# Fitting an antibody to a DsrE family protein

This site on a DsrE family protein poses a mixed chemical problem. Its helices interleave small and greasy side chains with polar amides, and acidic residues lie nearby. A binder must cover the nonpolar patches while satisfying the polar groups it shields from water.

Target sequence: MGQVMIHLSRGKEDVERATLAFVVANAGLTAGQDSTILLTLDAVWLATQGYTDGMQASDFAPLSNVISGFIANGGKVWVCGACAKPRAIDASHLIEGATMVGAVAAVEALVGGAQTLSF

Starting antibody Fv: VH: QVQLQQSGPRLVRPSQTLSLTCAISGDSVSNRGRFWSWIRQSPSRGLEWLGRTLVRSKPNNYYAVSVKSRITVNPDTSRNQFTLQLNSVTPEDTALYYCARRRVSINFSLPFDYWGQGTLVTVSS VL: QSALTQPASVSGSPGQSITISCTGTSSNIGSYNFVSWYQQHPDKAPKVLLYDVSKRASGVSSRFSGSKSGNTASLTISGLQAEDQADYHCSSYAKKQQIVFGGGTKLTVL

Predicted starting complex, target first:
């Protein structure tokens, strides 16, 4: 039984990368693993209401559907609070199922044995 | 071949707890790639999703907003089954109750692919 | 009140095409492509026809097709046959980890 943490730091500037990160995070769930995606830097925008409207990489589902599917499959979306604050993003702006976290939560997950991939 | 076999009472008095069981063959209730769900059907409301359990390191359970305060869905790995408990029932809870399976998928929207046979529960004094 | 609105009944003659609508809101159909359709014959459990708006479940005839525009999903049955006489239900994923259903549509084949 394992835990996967996918880190994503790119948002609108690289829609395909953002989409693939969520697809890989969701693959962890289908393999029976706990799966979390950690959004940092400009990727924090992806977890804000309405932001992903119209974002779709070629041959992928719309990014909003990929994100919602991840959450519906029991995935956790963690938003870096230190990245959200300078962007004027607070908890009321987040999509349902997304949570503000600090660096301590990410470190605790890694110390607890989470395996990670960064995008 | 996956089969879902339901059992439980057909008559429950108001204010009591409705308890139903769904036994699984051809799959495992502890399979981390499955949502084990309860859905009910009545003439006035049609089909109504009630909730589901998903096995993770901590249980990942979600319930319909309309029943959230009264419902529990639990897996039972020793008997390979899952249960519905609905507390404080009223006549409005009279319905045909189904258990159903949905698979976790990368594409994130697989339908309810297996259903139990249905249990008609009447809530009446 | 069902979260998704379907017509209570529709009818058609053998060989014709019919369409059943399923209208929701931005909280469900408008935000997600997670629409499924189920066929239910009398005294039977529902059986999946379509998922992800338009994908057919295994063994389902190509006479069944689905589409979505805005807040409305549609099921179309072409080449209508007597055995298509049944109740039809739509469902959608909705915000707050919910799944919602329509009220059902009774299809009569004349």
């Amino acid at each position: 039984m394992g835990q996967v943490m996918i880190h994503l730091s790119r948002g609108k500037e690289d829609v395909e990368r953002a989409t693939l990160a969520f697809v890989v995070a969701n693959a962890g769930l289908t393999a029976g693993q706990d799966s979390t995606i950690l959004l940092t830097l400009d990727a924090v925008w992806l977890a804000t209401q309405g932001y992903t409207d119209g974002m779709q990489a070629s041959d992928f589902a719309p990014l909003s559907n990929v994100i919602s599917g991840f959450i519906a499959n029991g995935g956790k979306v963690w938003v870096c609070g230190a990245c959200a604050k300078p962007r004027a993003i607070d908890a009321s702006h987040l999509i349902e199922g997304a949570t503000m976290v600090g660096a301590v939560a990410a470190v605790e997950a890694l110390v607890g044995g989470a395996q990670t991939l960064s995008f | 071949q996956v089969q879902l076999q339901q059992s439980g009472p057909r008559l429950v008095r108001p204010s009591q707890t409705l308890s139903l069981t769904c036994a699984i063959s051809g799959d495992s209730v502890s399979n981390r790639g499955r949502f084990w769900s309860w859905i009910r059907q009545s003439p006035s409301r049609g089909l109504e999703w009630l909730g589901r359990t998903l096995v993770r390191s901590k249980p990942n359970n979600y319930y319909a907003v309309s029943v959230k305060s009264r419902i529990t869905v639990n897996p039972d790995t020793s008997r390979n089954q899952f249960t519905l408990q609905l507390n404080s029932v009223t006549p409005e809870d009279t319905a045909l109750y189904y258990c159903a399976r949905r698979r976790v998928s990368i594409n994130f929207s697989l339908p309810f692919d297996y259903w139990g046979q249905g249990t008609l529960v009447t809530v009446s004094s | 009140q069902s979260a998704l609105t379907q017509p209570a009944s529709v009818s058609g003659s053998p060989g014709q095409s019919i369409t059943i609508s399923c209208t929701g809101t931005s909280s469900n159909i408008g935000s997600y492509n997670f629409v499924s359709w189920y066929q239910q014959h009398p005294d039977k459990a529902p059986k999946v026809l379509l998922y992800d708006v338009s994908k057919r479940a295994s063994g389902v005839s190509s006479r069944f097709s689905g589409s979505k525009s805005g807040n409305t999903a549609s099921l179309t049955i072409s080449g209508l046959q007597a055995e298509d006489q049944a109740d039809y239900h739509c469902s959608s994923y909705a915000k707050k980890q919910q799944i919602v259903f329509g009220g059902g549509t009774k299809l009569t084949v004349l």

Numbering runs sequentially along each chain, not by an antibody scheme. All structures and binding outcomes here are computed rather than measured.

## 1. Heavy R56->G and S57->R

In CDR-H2, R56 hydrogen-bonds to the backbone of target N73, and S57 to target D34. What happens with heavy R56->G and S57->R?

Result: Computed binding goes down, so the starting antibody remains the working design. The variant has no reliable modelled position, perhaps because both hydrogen-bonding side chains are replaced.

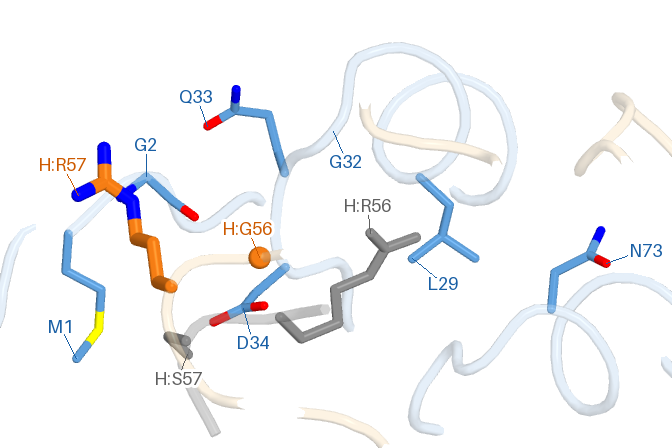
Heavy R56->G and S57->R near target D34 and N73, with old side chains gray, new ones orange and target residues blue. Dashes in these pictures mark polar contacts in a single prediction; the description keeps to bonds found in a majority of the models.

## 2. Heavy F108->N and light N33->D

F108 in CDR-H3 rests against target V66 and G69, while N33 in CDR-L1 grazes target N65. How do heavy F108->N and light N33->D fare?

Result: The pair is predicted to improve binding and enters the working design. Light D33 hydrogen-bonds to target N65, the backbone of heavy N108 bonds to target N73, and light K95 meets target E96. These gains may outweigh lost heavy-chain bonds, including R32's salt bridge to target D34.

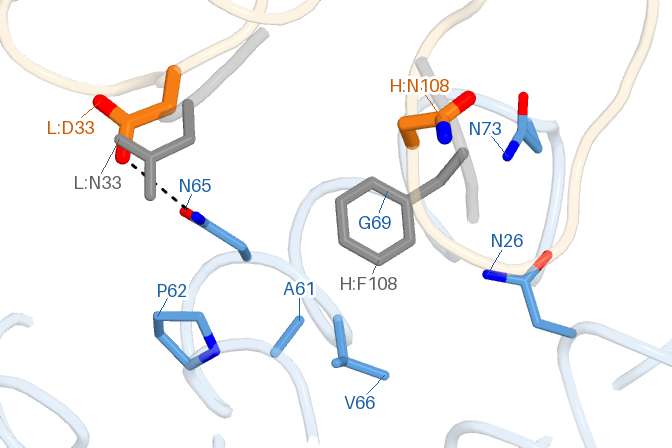
Heavy F108->N and light N33->D with target N65, V66, G69 and N73.

## 3. Light D33->K and F34->Y

Light D33 bonds to target N65, and neighbouring F34 covers target S68 and G69. What follows from light D33->K and F34->Y?

Result: This variant is inferior by the score and is dropped. Light K33 makes no lasting contact, and Y34 only brushes target N65. Lysine cannot accept a hydrogen bond as aspartate can, and tyrosine's hydroxyl may fit poorly against the helix.

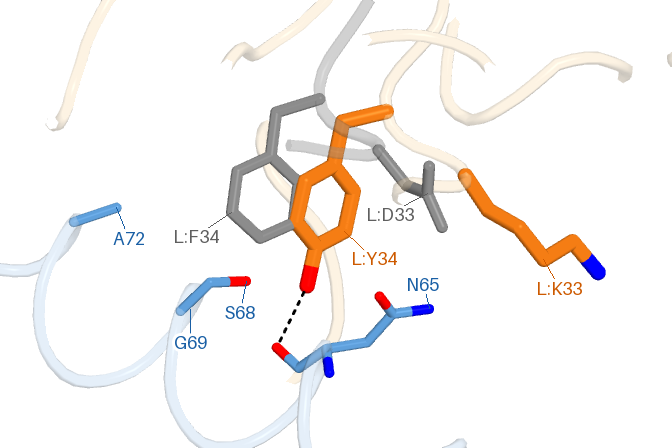
Light D33->K and F34->Y with target N65, S68 and G69.

## 4. Heavy R32->V, V104->N and light K95->D

R32 in CDR-H1 contacts target M1 and G32, V104 in CDR-H3 contacts target L29 and N73, and K95 in CDR-L3 meets target E96. What do heavy R32->V, heavy V104->N and light K95->D do?

Result: Computed binding drops sharply, and the working design stands. No dependable complex emerges. Lost nonpolar packing or repulsion from target E96 could contribute.

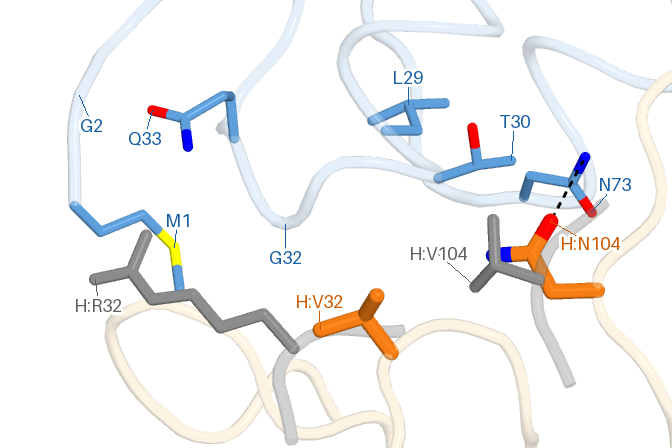
Heavy R32->V and V104->N with target M1, L29, G32 and N73.

## 5. Heavy S57->Y, N60->S and light D33->Y

Heavy S57 touches target M1 and bonds to target D34, heavy N60 skims target G74, and light D33 bonds to target N65. How do heavy S57->Y, heavy N60->S and light D33->Y compare?

Result: They are predicted to impair binding severely and are discarded. The binding geometry is uncertain, but tyrosines may crowd places that small polar residues occupied.

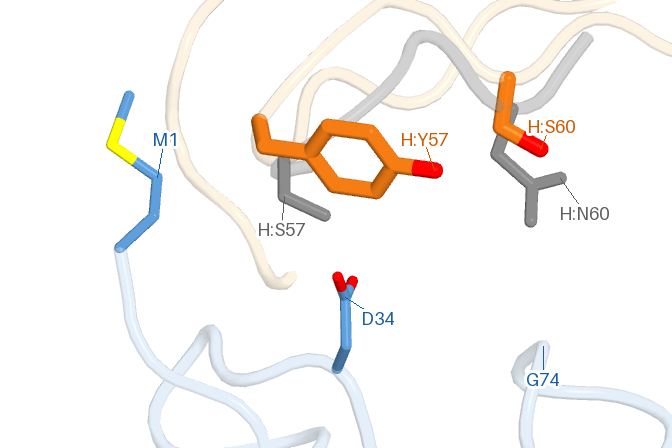
Heavy S57->Y and N60->S, overlaid on the working design's pose, with target M1, D34 and G74.

## 6. Heavy L54->H and light K95->R

L54 in CDR-H2 lightly contacts target N73, and light K95 lies against target E96. Do heavy L54->H and light K95->R matter?

Result: The variant is far inferior by the score, cannot be placed reliably, and is not kept. The modest original contacts do not explain so large a loss.

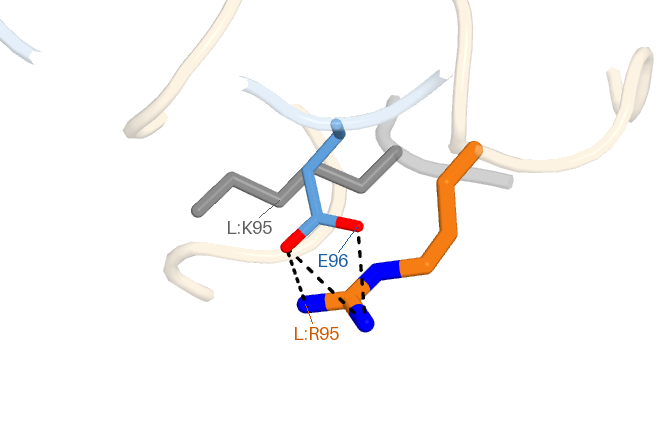
Light K95->R with target E96.

## 7. Heavy F35->I and V104->I

F35 in CDR-H1 leans on target N73, and heavy V104 on target L29 and N73. Which way do heavy F35->I and V104->I move the prediction?

Result: Computed binding goes up, giving a new working design. Heavy I104 adds contact with target T30, while I35 only grazes target A72 and N73. Heavy R32 regains its salt bridge, and heavy R52 and R56 bond to the target backbone. Isoleucine's extra carbon at 104 may fill space better, though neither mutation is tested alone.

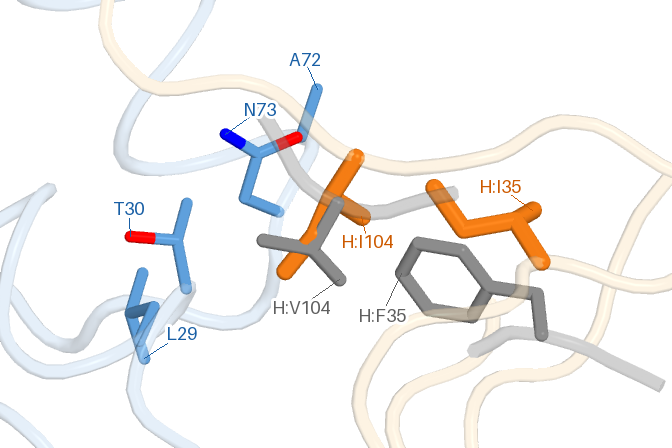
Heavy F35->I and V104->I with target L29, T30, A72 and N73.

## 8. Heavy L54->S and light Q97->T

Heavy L54 now sits against target N73. Q97 in CDR-L3 contacts target I71, A72 and E96, bonding to A72's backbone. What comes of heavy L54->S and light Q97->T?

Result: Computed binding falls steeply, and neither is retained. No trustworthy complex is modelled; the shorter side chains may fail to reach their partners.

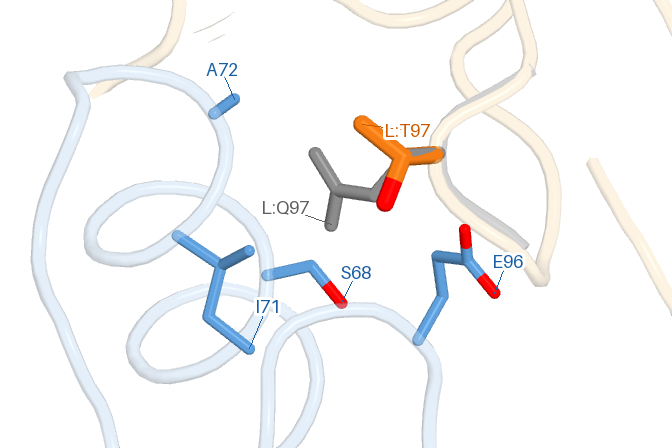
Light Q97->T, overlaid on the working design's pose, with target I71, A72 and E96.

## 9. Heavy N60->Y and I104->H

Heavy N60 brushes target G74, while heavy I104 nestles against target L29, T30 and N73. What is the effect of heavy N60->Y and I104->H?

Result: The pair is predicted to impair binding greatly and is set aside. Its placement is unresolved, but a polar ring may substitute poorly for isoleucine.

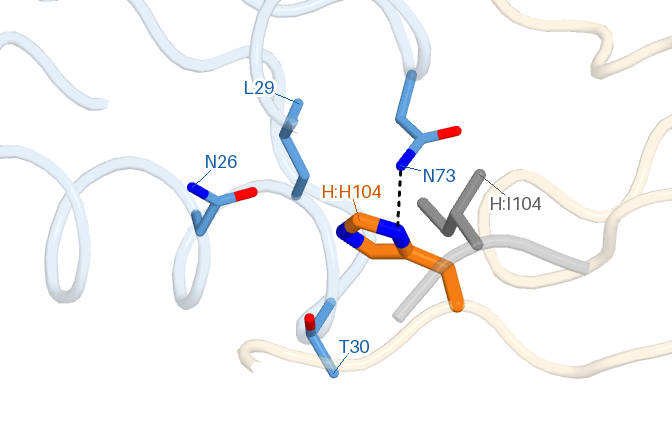
Heavy I104->H with target L29, T30 and N73.

## 10. Heavy N60->S, I104->F and S105->R

Heavy N60 and I104 have those same contacts, and heavy S105's backbone bonds to target N26 and N73. How about heavy N60->S, I104->F and S105->R?

Result: By the score this variant is far inferior, leaving the working design unchanged. No convincing arrangement appears. Phenylalanine keeps position 104 nonpolar, so added bulk there or at 105 is a plausible cause.

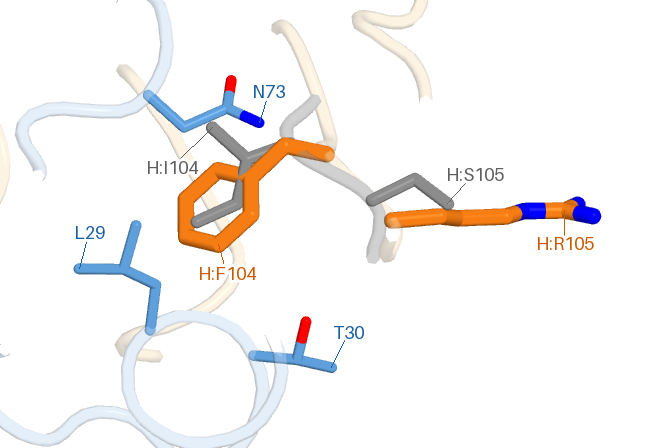
Heavy I104->F and S105->R with target L29, T30 and N73.

## 11. Light K96->N and Q97->N

Light K96 skims target E96, and light Q97 spans target I71, A72 and E96. What changes with light K96->N and Q97->N?

Result: Computed binding goes down, and both are dropped. Light N96 still skims target E96, but N97 makes only faint contacts and loses the bond to target A72. Its amide, one carbon shorter, probably lacks the reach.

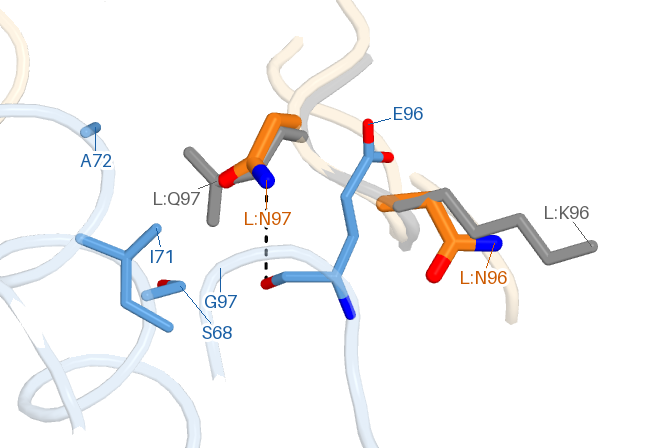
Light K96->N and Q97->N with target I71, A72 and E96.

## 12. Heavy G33->T and N108->L

Neither G33 in CDR-H1 nor N108 in CDR-H3 now touches the target consistently. What do heavy G33->T and N108->L bring?

Result: Superior by the score, this becomes the working design. Heavy T33 meets target T30, while heavy L108 has no stable contact. Light S31 and Q97 gain bonds to target N65 and S68 respectively, as light D33 loses its bond. The added packing and rearranged bonds may both contribute.

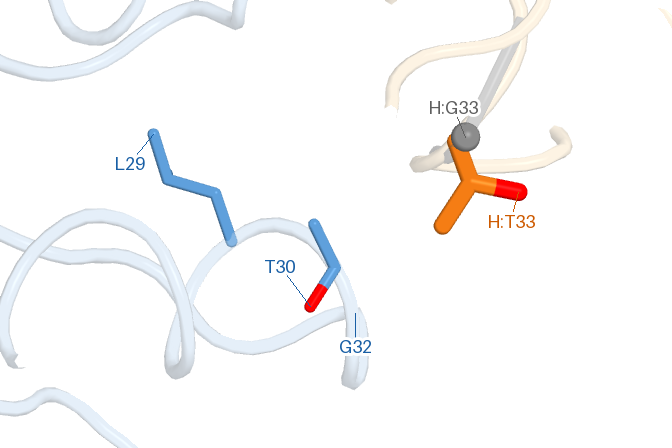
Heavy G33->T with target L29, T30 and G32.

## 13. Heavy I104->H and S105->Y

Heavy I104 still covers target L29, T30 and N73, and heavy S105's backbone bonds to target N26 and N73. How do heavy I104->H and S105->Y perform?

Result: Computed binding goes far down, so the working design stays. No reliable fit is found, again suggesting limited room at this part of CDR-H3.

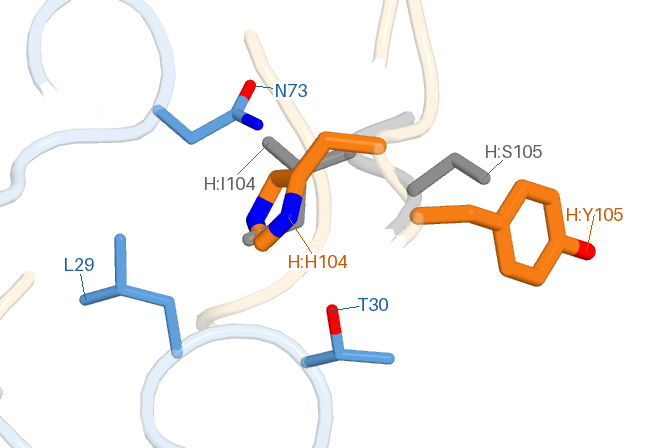
Heavy I104->H and S105->Y with target L29, T30 and N73.

## 14. Heavy P59->I, S105->T and light S31->G

P59 in CDR-H2 has no persistent contact, heavy S105 keeps its backbone bonds, and light S31's backbone bonds to target N65. Where do heavy P59->I, heavy S105->T and light S31->G lead?

Result: Together they are predicted to improve binding and are kept. Light G31 preserves its bond, heavy I59 remains unengaged, and heavy T105 only grazes target N26, T30 and N73. Heavy R56 shifts onto target L29 and light Y93 onto target S68, while heavy T33 leaves target T30. These exchanges do not clearly explain the gain.

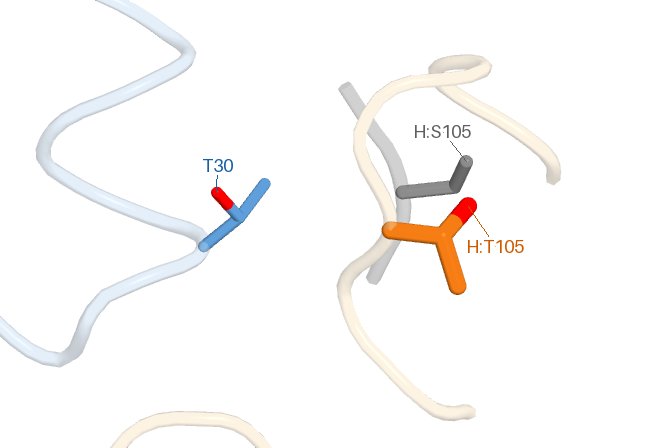
Heavy S105->T with target T30.

## What the target wants

Variant 14 is the best overall, with predicted binding far above the start. It carries heavy G33->T, F35->I, P59->I, V104->I, S105->T and F108->L, plus light S31->G and N33->D.

Final sequence: VH: QVQLQQSGPRLVRPSQTLSLTCAISGDSVSNRTRIWSWIRQSPSRGLEWLGRTLVRSKINNYYAVSVKSRITVNPDTSRNQFTLQLNSVTPEDTALYYCARRRITINLSLPFDYWGQGTLVTVSS VL: QSALTQPASVSGSPGQSITISCTGTSSNIGGYDFVSWYQQHPDKAPKVLLYDVSKRASGVSSRFSGSKSGNTASLTISGLQAEDQADYHCSSYAKKQQIVFGGGTKLTVL

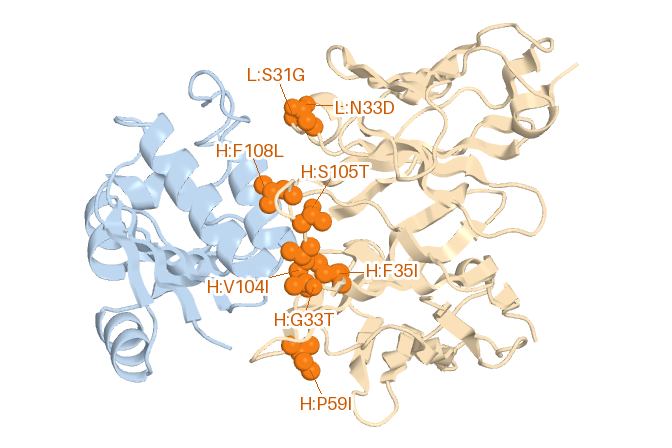
The final complex, with target pale blue, binder pale orange and side chains that differ from the start as orange spheres.

The predictions favor aliphatic side chains in CDR-H3: I104 against target L29, T30 and N73, I106 against target A27, and L108, which in the final model reaches target N26, V66 and G69. Around them, heavy R32 and S57 engage target D34, while heavy R52, R56 and R102 donate hydrogen bonds to the target backbone.

On the light chain, they favor glutamine's long amide at 97, reaching target S68 and A72, a small polar residue at 33 beside target N65, and aromatic Y32, F34 and Y93 along that helix.

They disfavor rings or polar side chains at heavy 104, bulk at heavy 57, heavy 105 or light 33, polar replacements for heavy L54, and shortening light Q97. Because every variant combines mutations, these single-position preferences remain inferences.